Target, nitrogen regulatory protein P-II from Gammaproteobacteria: MKHKATLLSIMTEKVFEENILEVLEQEGAKGYTIFEGGGNGSFHLHPAQHASMVDEFRIVKIEVIVLSTDTANKIAKRLMEECFNEQPGIVSLSDVQIFRAQKF

Starting antibody Fv: VH: QVQLVQSGAEVKKPGASVKVSCKASGYTGGFGAAHWVRQAPGQGLEWMGRIFLHLGRTKYAPRLQDRVTMTRDTSTSTVYMELSSLRSEDTAVYYCARDLLRKTGGMEVWGQGTTVTVSS VL: DVVMTQSPLSLPVTLGQPASISCKSSQSLLYYYSYTFLNWFQQRPGQSPRRLIYNVSNLDSGVPDRFSGSGSGTDFTLKISRVEAEDVGVYYCMQGLLGPGTFGQGTRLEIK

Folding the sequences together gives this model.
């Protein structure tokens, strides 16, 4: 049976990953999945650093599904106000249907 | 206004352990993460480590990692730092500092400090 | 470990005059170009430390605008444009990006 849910998709630099996870844990959104990758974003590593000979920077994408739209909106608002105010990051919400609502 | 309230002063003998607590009061948000910093008499500040309150993940200064353990109690918004195998050079004021996970600095709010004296 | 070196370690200043404190890191702090985890703290006599500046140059709420921070790479500076009696204390820089967090030795600011 299909259930309505909201997918939060959060993208930021690796150095901020744990801060995002702490917010998710506080809000009870514990079933997250983390993807590491590279990208070409709006922020860049300084080209003169030793490590800066590599143009890519580390990005994480954190995905979590929540059943409550209110919870999803609360988390997104907190992330934008508390984490992404002065650091780069994107949170997006998607309406999804899932087949395992009983696990949430 | 948030305040961090730490446990009281302790006197310990070499080889013992000490456990200091730090509780957020007057504010329902608690910690995001807590840092522990110590200051020996007449000396500068030394970062000991940090713990995320809900995530529970820790990071310790390599110099102390064999002797320090940080824990938390999410229901009371309290964090703990335990230092084992105490030596006289561990005599210091121990501070907790709150990281609200806002802005890139951390340690926006500090506790009053807990004096730990290690003497024979 | 990144070593943070402050100078001077003792800074006597006449009231109303400017003060400047240098902080140098043993390694560049440019790994995350948008973010240099370099903060400044003040410890007044008999008090806990207080954060003044985060991320090199951003003043914390309630910090007077006579304080400013600048720098990049390995060289950072805290300035007080006009020293007041309440500024007496020890000032620390701290980095948190490269390995464990480390503080400078502290600079004791005194009124002469």
């Amino acid at each position: 049976m299909k259930h309505k849910a909201t997918l939060l998709s959060i993208m930021t630099e690796k150095v901020f990953e744990e801060n995002i996870l702490e917010v998710l844990e506080q809000e009870g959104a514990k079933g997250y999945t983390i993807f590491e990758g590279g990208g070409n974003g709006s922020f860049h590593l300084h080209p003169a650093q030793h490590a800066s000979m590599v143009d890519e920077f580390r990005i994480v994408k954190i995905e979590v599904i929540v059943l409550s739209t209110d919870t999803a909106n609360k988390i997104a608002k907190r992330l934008m106000e508390e984490c992404f105010n002065e650091q780069p990051g994107i949170v997006s919400l998607s309406d999804v249907q899932i087949f395992r609502a009983q696990k949430f | 206004q948030v305040q961090l309230v730490q446990s009281g002063a302790e006197v310990k003998k070499p080889g013992a352990s000490v456990k200091v607590s730090c509780k957020a009061s007057g504010y329902t948000g608690g910690f995001g993460a807590a840092h522990w910093v110590r200051q020996a008499p007449g000396q500068g500040l030394e970062w000991m480590g940090r713990i995320f309150l809900h995530l529970g993940r820790t990071k310790y200064a390599p110099r102390l990692q064999d002797r320090v353990t940080m824990t938390r109690d999410t229901s009371t918004s309290t964090v703990y730092m335990e230092l084992s195998s105490l030596r006289s050079e561990d005599t210091a004021v121990y501070y907790c500092a709150r990281d609200l996970l806002r802005k890139t600095g951390g340690m926006e709010v500090w506790g009053q400090g807990t004096t730990v004296t290690v003497s024979s | 470990d990144v070593v943070m070196t402050q100078s001077p370690l003792s800074l006597p200043v006449t009231l109303g005059q400017p003060a400047s404190i240098s902080c140098k890191s043993s390694q560049s702090l440019l790994y995350y170009y948008s973010y240099t985890f370099l903060n400044w703290f003040q410890q007044r006599p008999g008090q806990s430390p207080r954060r003044l500046i985060y991320n090199v140059s951003n003043l914390d709420s309630g910090v007077p605008d006579r304080f400013s921070g600048s720098g990049s790479g390995t060289d950072f500076t805290l300035k007080i444009s006009r020293v007041e009696a309440e500024d007496v204390g020890v000032y620390y820089c701290m980095q948190g990006l490269l390995g464990p967090g480390t503080f400078g030795q502290g600079t004791r600011l005194e009124i002469k």

The site centered on an acidic helical stretch of the target. CDR-H2 lay along E18, L21, E22, E25 and Q26, CDR-H3 reached N19, E22, E82 and E86, and the aromatic residues of CDR-L1 covered a patch around E13, F16 and P88.

The structures and the effects on binding are all computed, not measured, and may be mistaken. Numbering is sequential along each chain; antibody residues are marked heavy or light, and unmarked ones belong to the target. Each mutant was compared with the parent sequence, the best design up to that point.

## Heavy L101H

Heavy L101H was strongly disfavored by the calculation. The leucine had rested against N19 and E22, and with histidine the complex could not be modelled reliably. A rigid, polar ring may fit poorly against this part of the helix.

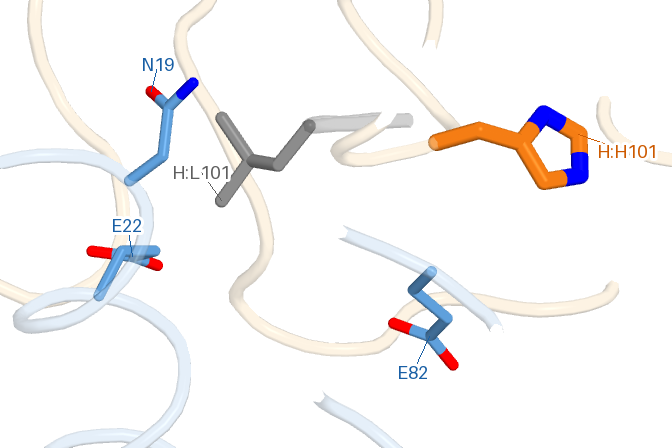
Heavy L101H overlaid on the parent pose near N19, E22 and E82, with the old side chain gray, the new one orange and target residues blue. These views use one predicted model apiece and draw its polar contacts as dashes; the text counts only contacts that most of the models share.

## Heavy H54R

Heavy H54R was expected to hurt badly. The histidine had hydrogen-bonded to E22 and nestled against E25 and Q26, whereas the mutant had no dependable placement. Arginine's charge suits an acidic surface, so its length or hydrogen-bond geometry was the likelier problem.

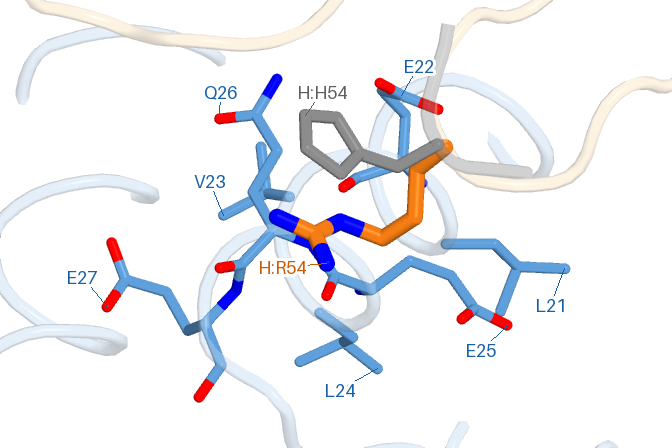
Heavy H54R on the parent pose, beside E22, E25 and Q26.

## Heavy L55S + heavy L101S

The calculation came down firmly against heavy L55S + heavy L101S. Heavy L55 had covered E18, L21 and E25, and heavy L101 had met N19 and E22. No trustworthy pose emerged. Lost nonpolar surface is a plausible cause, though the two substitutions cannot be separated here.

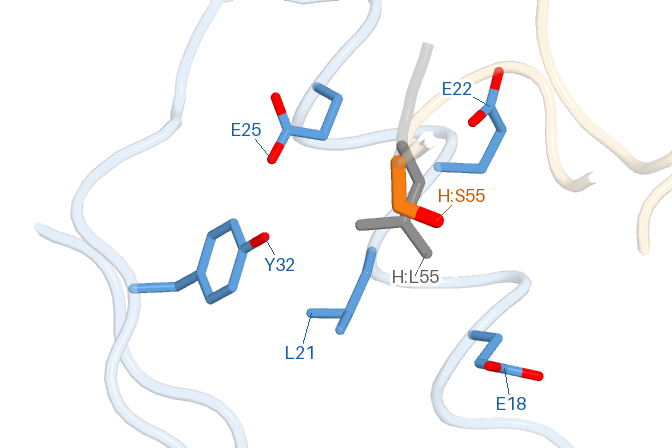
Heavy L55S on the parent pose, facing E18, L21, E22 and E25.

## Light Y35D

Light Y35D was also predicted to hurt greatly. The tyrosine had lain against F16 and P88, and the mutant's binding mode was uncertain. A short, charged side chain is presumably a poor partner for those nonpolar rings.

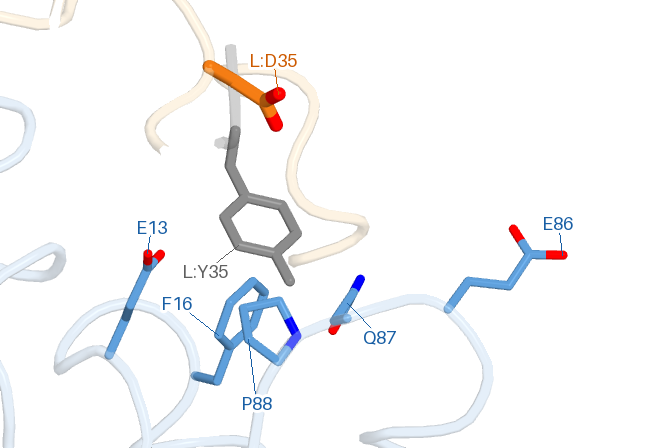
Light Y35D with E13, F16, E86, Q87 and P88.

## Heavy L53K

Heavy L53K was sharply disfavored. The leucine had only grazed E22, yet the lysine mutant could not be placed with confidence. So slight a contact does not explain the loss.

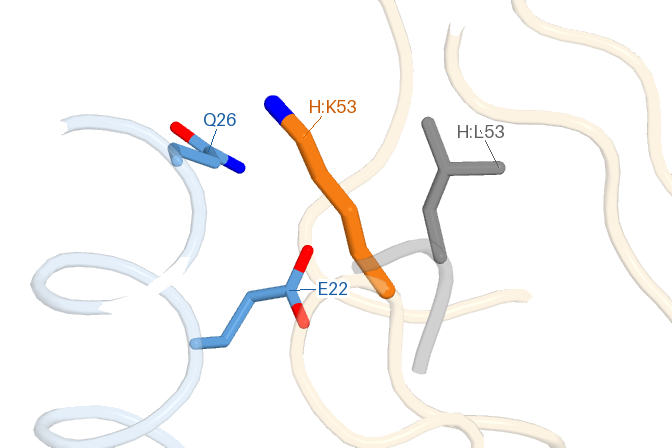
Heavy L53K on the parent pose, near E22 and Q26.

## Heavy R57N

With heavy R57N, binding was expected to suffer severely. The arginine had lain along E18 and formed a salt bridge with it. The mutant gave no reliable structure, but a shorter, neutral asparagine cannot make that ion pair, which probably mattered.

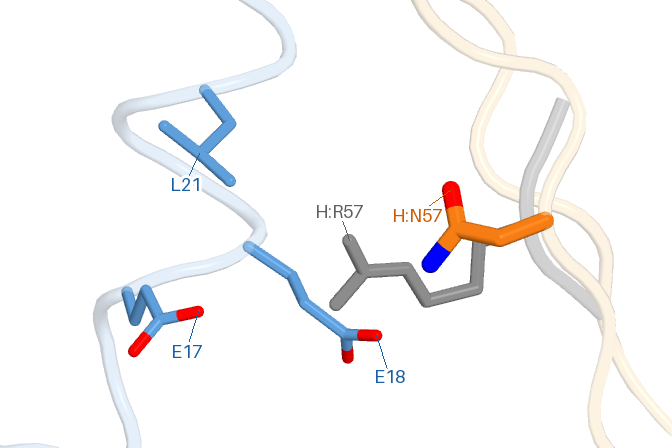
Heavy R57N on the parent pose, with E17, E18 and L21.

## Heavy L53R

Heavy L53R was favored by the calculation and entered the parent sequence. Like leucine, arginine only brushed E22, but the pose shifted. Heavy R57 gained a salt bridge to E17, and heavy T104 settled against E86 with a backbone hydrogen bond. Meanwhile heavy L101 left E22, heavy K103 left E86 and light Y32 left E13. The benefit may have come from this rearrangement; charge alone is an unlikely reason, given how lysine fared.

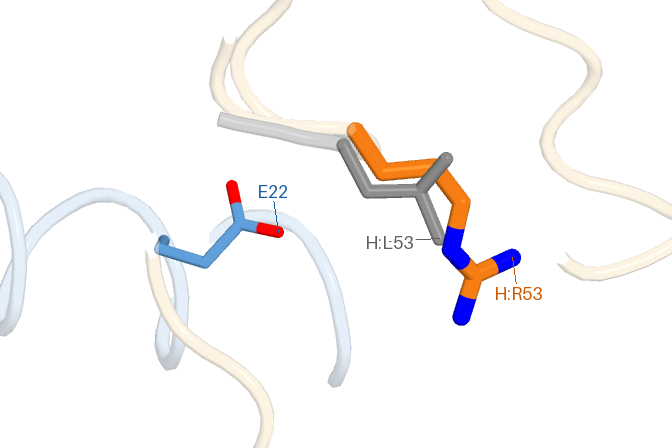
Heavy L53R beside E22.

## Light Y32S + light L97H

Light Y32S + light L97H was expected to help, and both substitutions were carried forward. The tyrosine, by then leaning on L45 and F57, gave way to a serine hydrogen-bonded to E13. The backbones of light Y33 and light S34 also bonded to E13, and light Y33 traded S42 for F57.

In CDR-L3, where leucine had scarcely reached V15, histidine pressed against it and hydrogen-bonded to its backbone. Heavy T104 lost its packing against E86. The new polar contacts plausibly drove the gain, but neither substitution was tested alone.

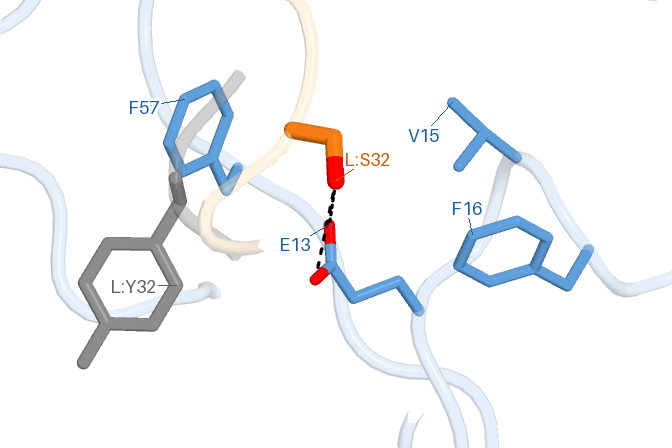
Light Y32S near E13, V15, F16 and F57, with the old binder laid onto the new pose.

## Heavy H54D + heavy T104S

Heavy H54D + heavy T104S came out about neutral and was not kept. Aspartate retained the backbone hydrogen bond to E22 and added a bond to Q26, but lost histidine's side-chain bond to E22 and its contact with E25. It also brought negative charge close to E22. Serine kept the backbone bond to E86 and added a bond to Q87, while heavy R53 gained a backbone bond to E22. Gains and costs may have cancelled.

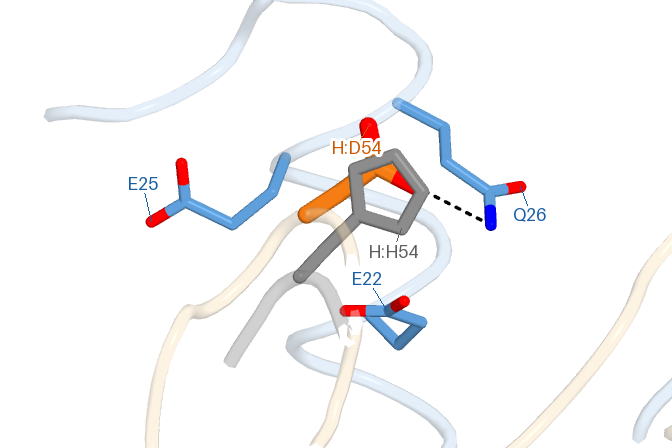
Heavy H54D with E22, E25 and Q26.

## Heavy L101S

On its own, heavy L101S was disfavored. Leucine's contact with N19 disappeared, and serine merely skimmed E82. Heavy R53 gained a backbone bond to E22, but hydrogen bonds from heavy F31 to Q26, heavy H54 to E22 and light S34 to E13 were lost. This suggests that the leucine helped seat the neighboring loops.

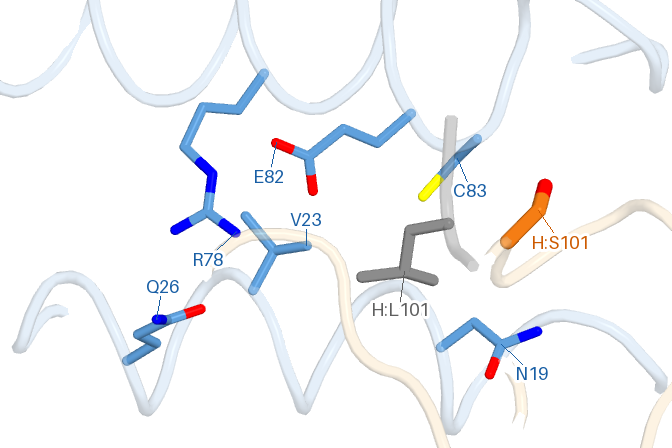
Heavy L101S among N19, V23, Q26 and E82.

## Heavy F52Y + heavy L55S

Heavy F52Y + heavy L55S was expected to hurt a great deal. Tyrosine kept the ring's contacts with E18 and E22 and added hydrogen bonds to N19. Serine added a bond to E22 but gave up leucine's coverage of E18, L21 and E25.

The pose moved, bringing heavy F31 onto V23 and heavy K103 onto E86, while breaking hydrogen bonds from heavy F31 to Q26, heavy H54 to E22 and heavy T104 to E86. The new bonds apparently did not repay these losses, although the blame cannot be assigned to either substitution.

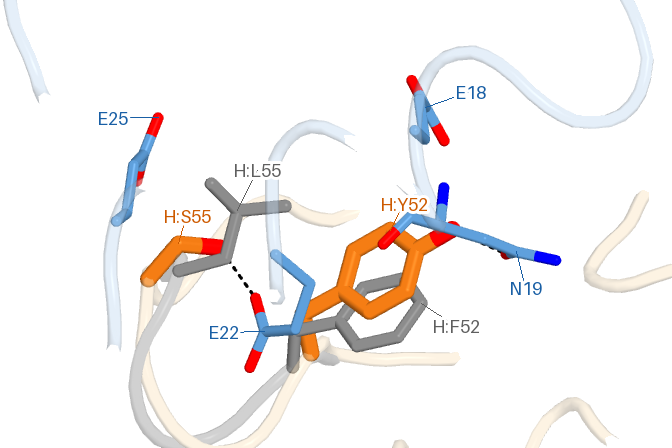
Heavy F52Y + heavy L55S near E18, N19, E22 and E25, with the old binder laid onto the new pose.

## Heavy R53P

The calculation favored heavy R53P, and this mutant became the parent sequence. Proline was as marginal to E22 as arginine had been, and the gain in contact lay elsewhere, between light S32 and V15. Proline may steady CDR-H2 in a useful shape, but the contacts leave the reason open.

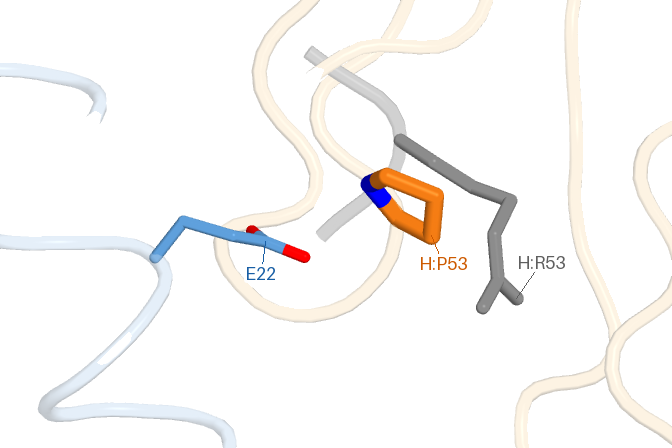
Heavy R53P beside E22.

## Light L30A

Light L30A made no appreciable difference to the prediction, so the leucine stayed. Its glancing contact with F57 vanished in the mutant, as did that between light S32 and V15. This position seems to have been peripheral.

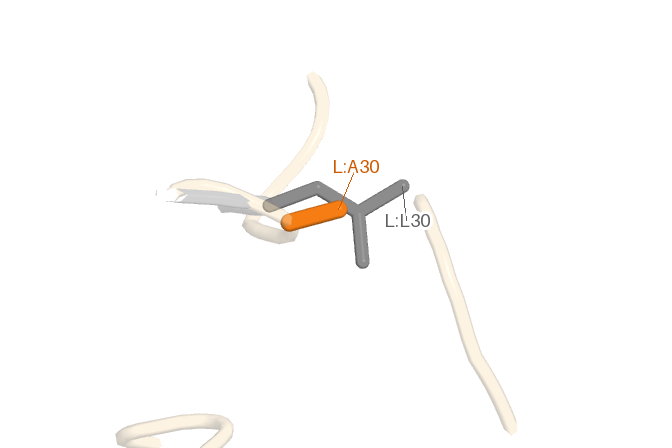
Light L30A, with no target residue near enough to draw.

## Heavy L55F

Heavy L55F was strongly disfavored. Phenylalanine met E18, L21 and E25 as leucine had and kept the backbone bond to E22, but heavy R57 no longer lay against E18. The larger ring may have crowded the arginine, though the contacts hardly account for so large a penalty.

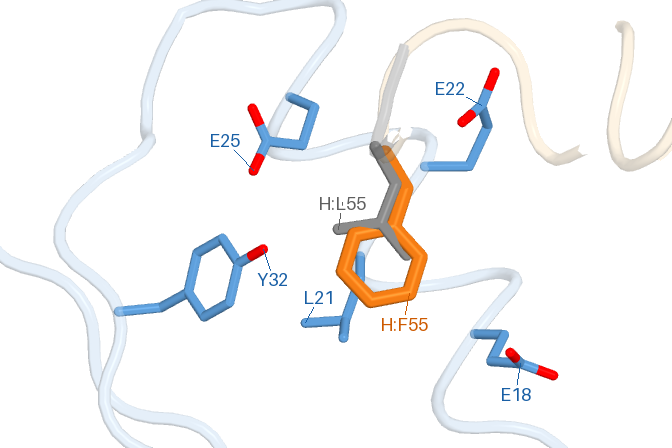
Heavy L55F against E18, L21, E22 and E25.

## Heavy R102I

Heavy R102I was expected neither to help nor to hurt, and the parent sequence stood. Isoleucine lost arginine's contact with E82 but preserved the backbone hydrogen bond to N85, and light Y33 picked up F43. The main chain probably mattered more here than the side chain.

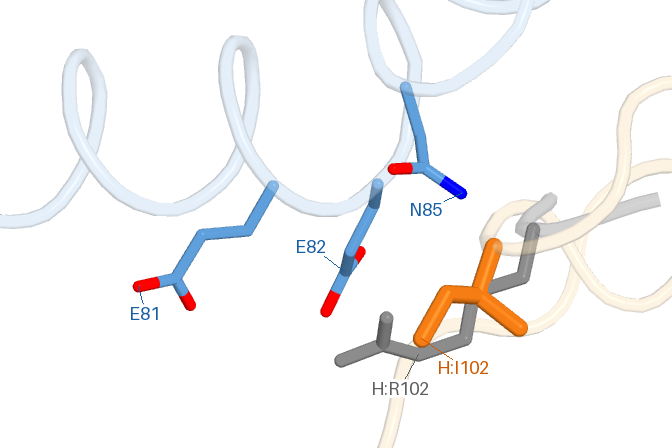
Heavy R102I with E81, E82 and N85.

## The design and its target

The best design carried heavy L53P + light Y32S + light L97H, and the calculation favored it over the start by a wide margin, with a confidently modelled interface.

Its sequence: VH: QVQLVQSGAEVKKPGASVKVSCKASGYTGGFGAAHWVRQAPGQGLEWMGRIFPHLGRTKYAPRLQDRVTMTRDTSTSTVYMELSSLRSEDTAVYYCARDLLRKTGGMEVWGQGTTVTVSS VL: DVVMTQSPLSLPVTLGQPASISCKSSQSLLYSYSYTFLNWFQQRPGQSPRRLIYNVSNLDSGVPDRFSGSGSGTDFTLKISRVEAEDVGVYYCMQGHLGPGTFGQGTRLEIK

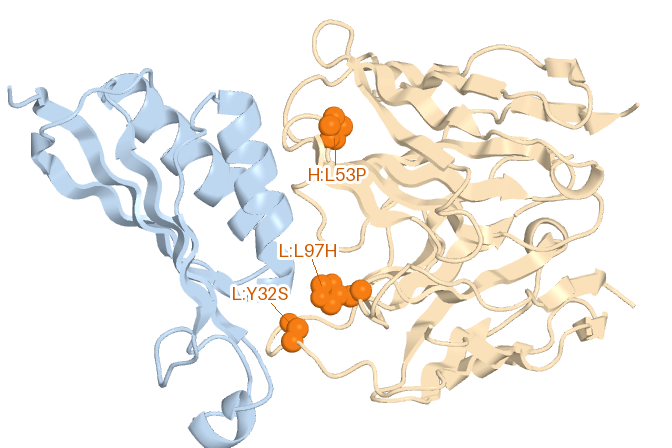
The final complex, with the target pale blue, the binder pale orange and side chains that differ from the start as orange spheres.

Along the acidic helix, the predictions favor a combination of charge and close fit. Heavy R50 and heavy R57 pair with E18, heavy H54 hydrogen-bonds to E22, and heavy F52 lies across both glutamates. Heavy L55 and heavy L101 supply aliphatic surface against the helix, and every mutant that replaced either was disfavored.

Beside the helix, they favor aromatic cover for F16 from light Y35 and light F37, small polar residues facing E13 at light S32 and light S34, and light H97 against V15. The backbones of heavy R102 and heavy T104 hold N85 and E86. Proline is the preferred residue of those tried at heavy position 53, despite its minimal contact, while light position 30 and heavy position 102 appear tolerant.

The predictions argue against acid next to F16, lysine at heavy position 53, arginine at heavy position 54, phenylalanine at heavy position 55 and loss of the heavy R57 salt bridge. They also discourage trading the leucines on the helix for polar residues, even where new hydrogen bonds form.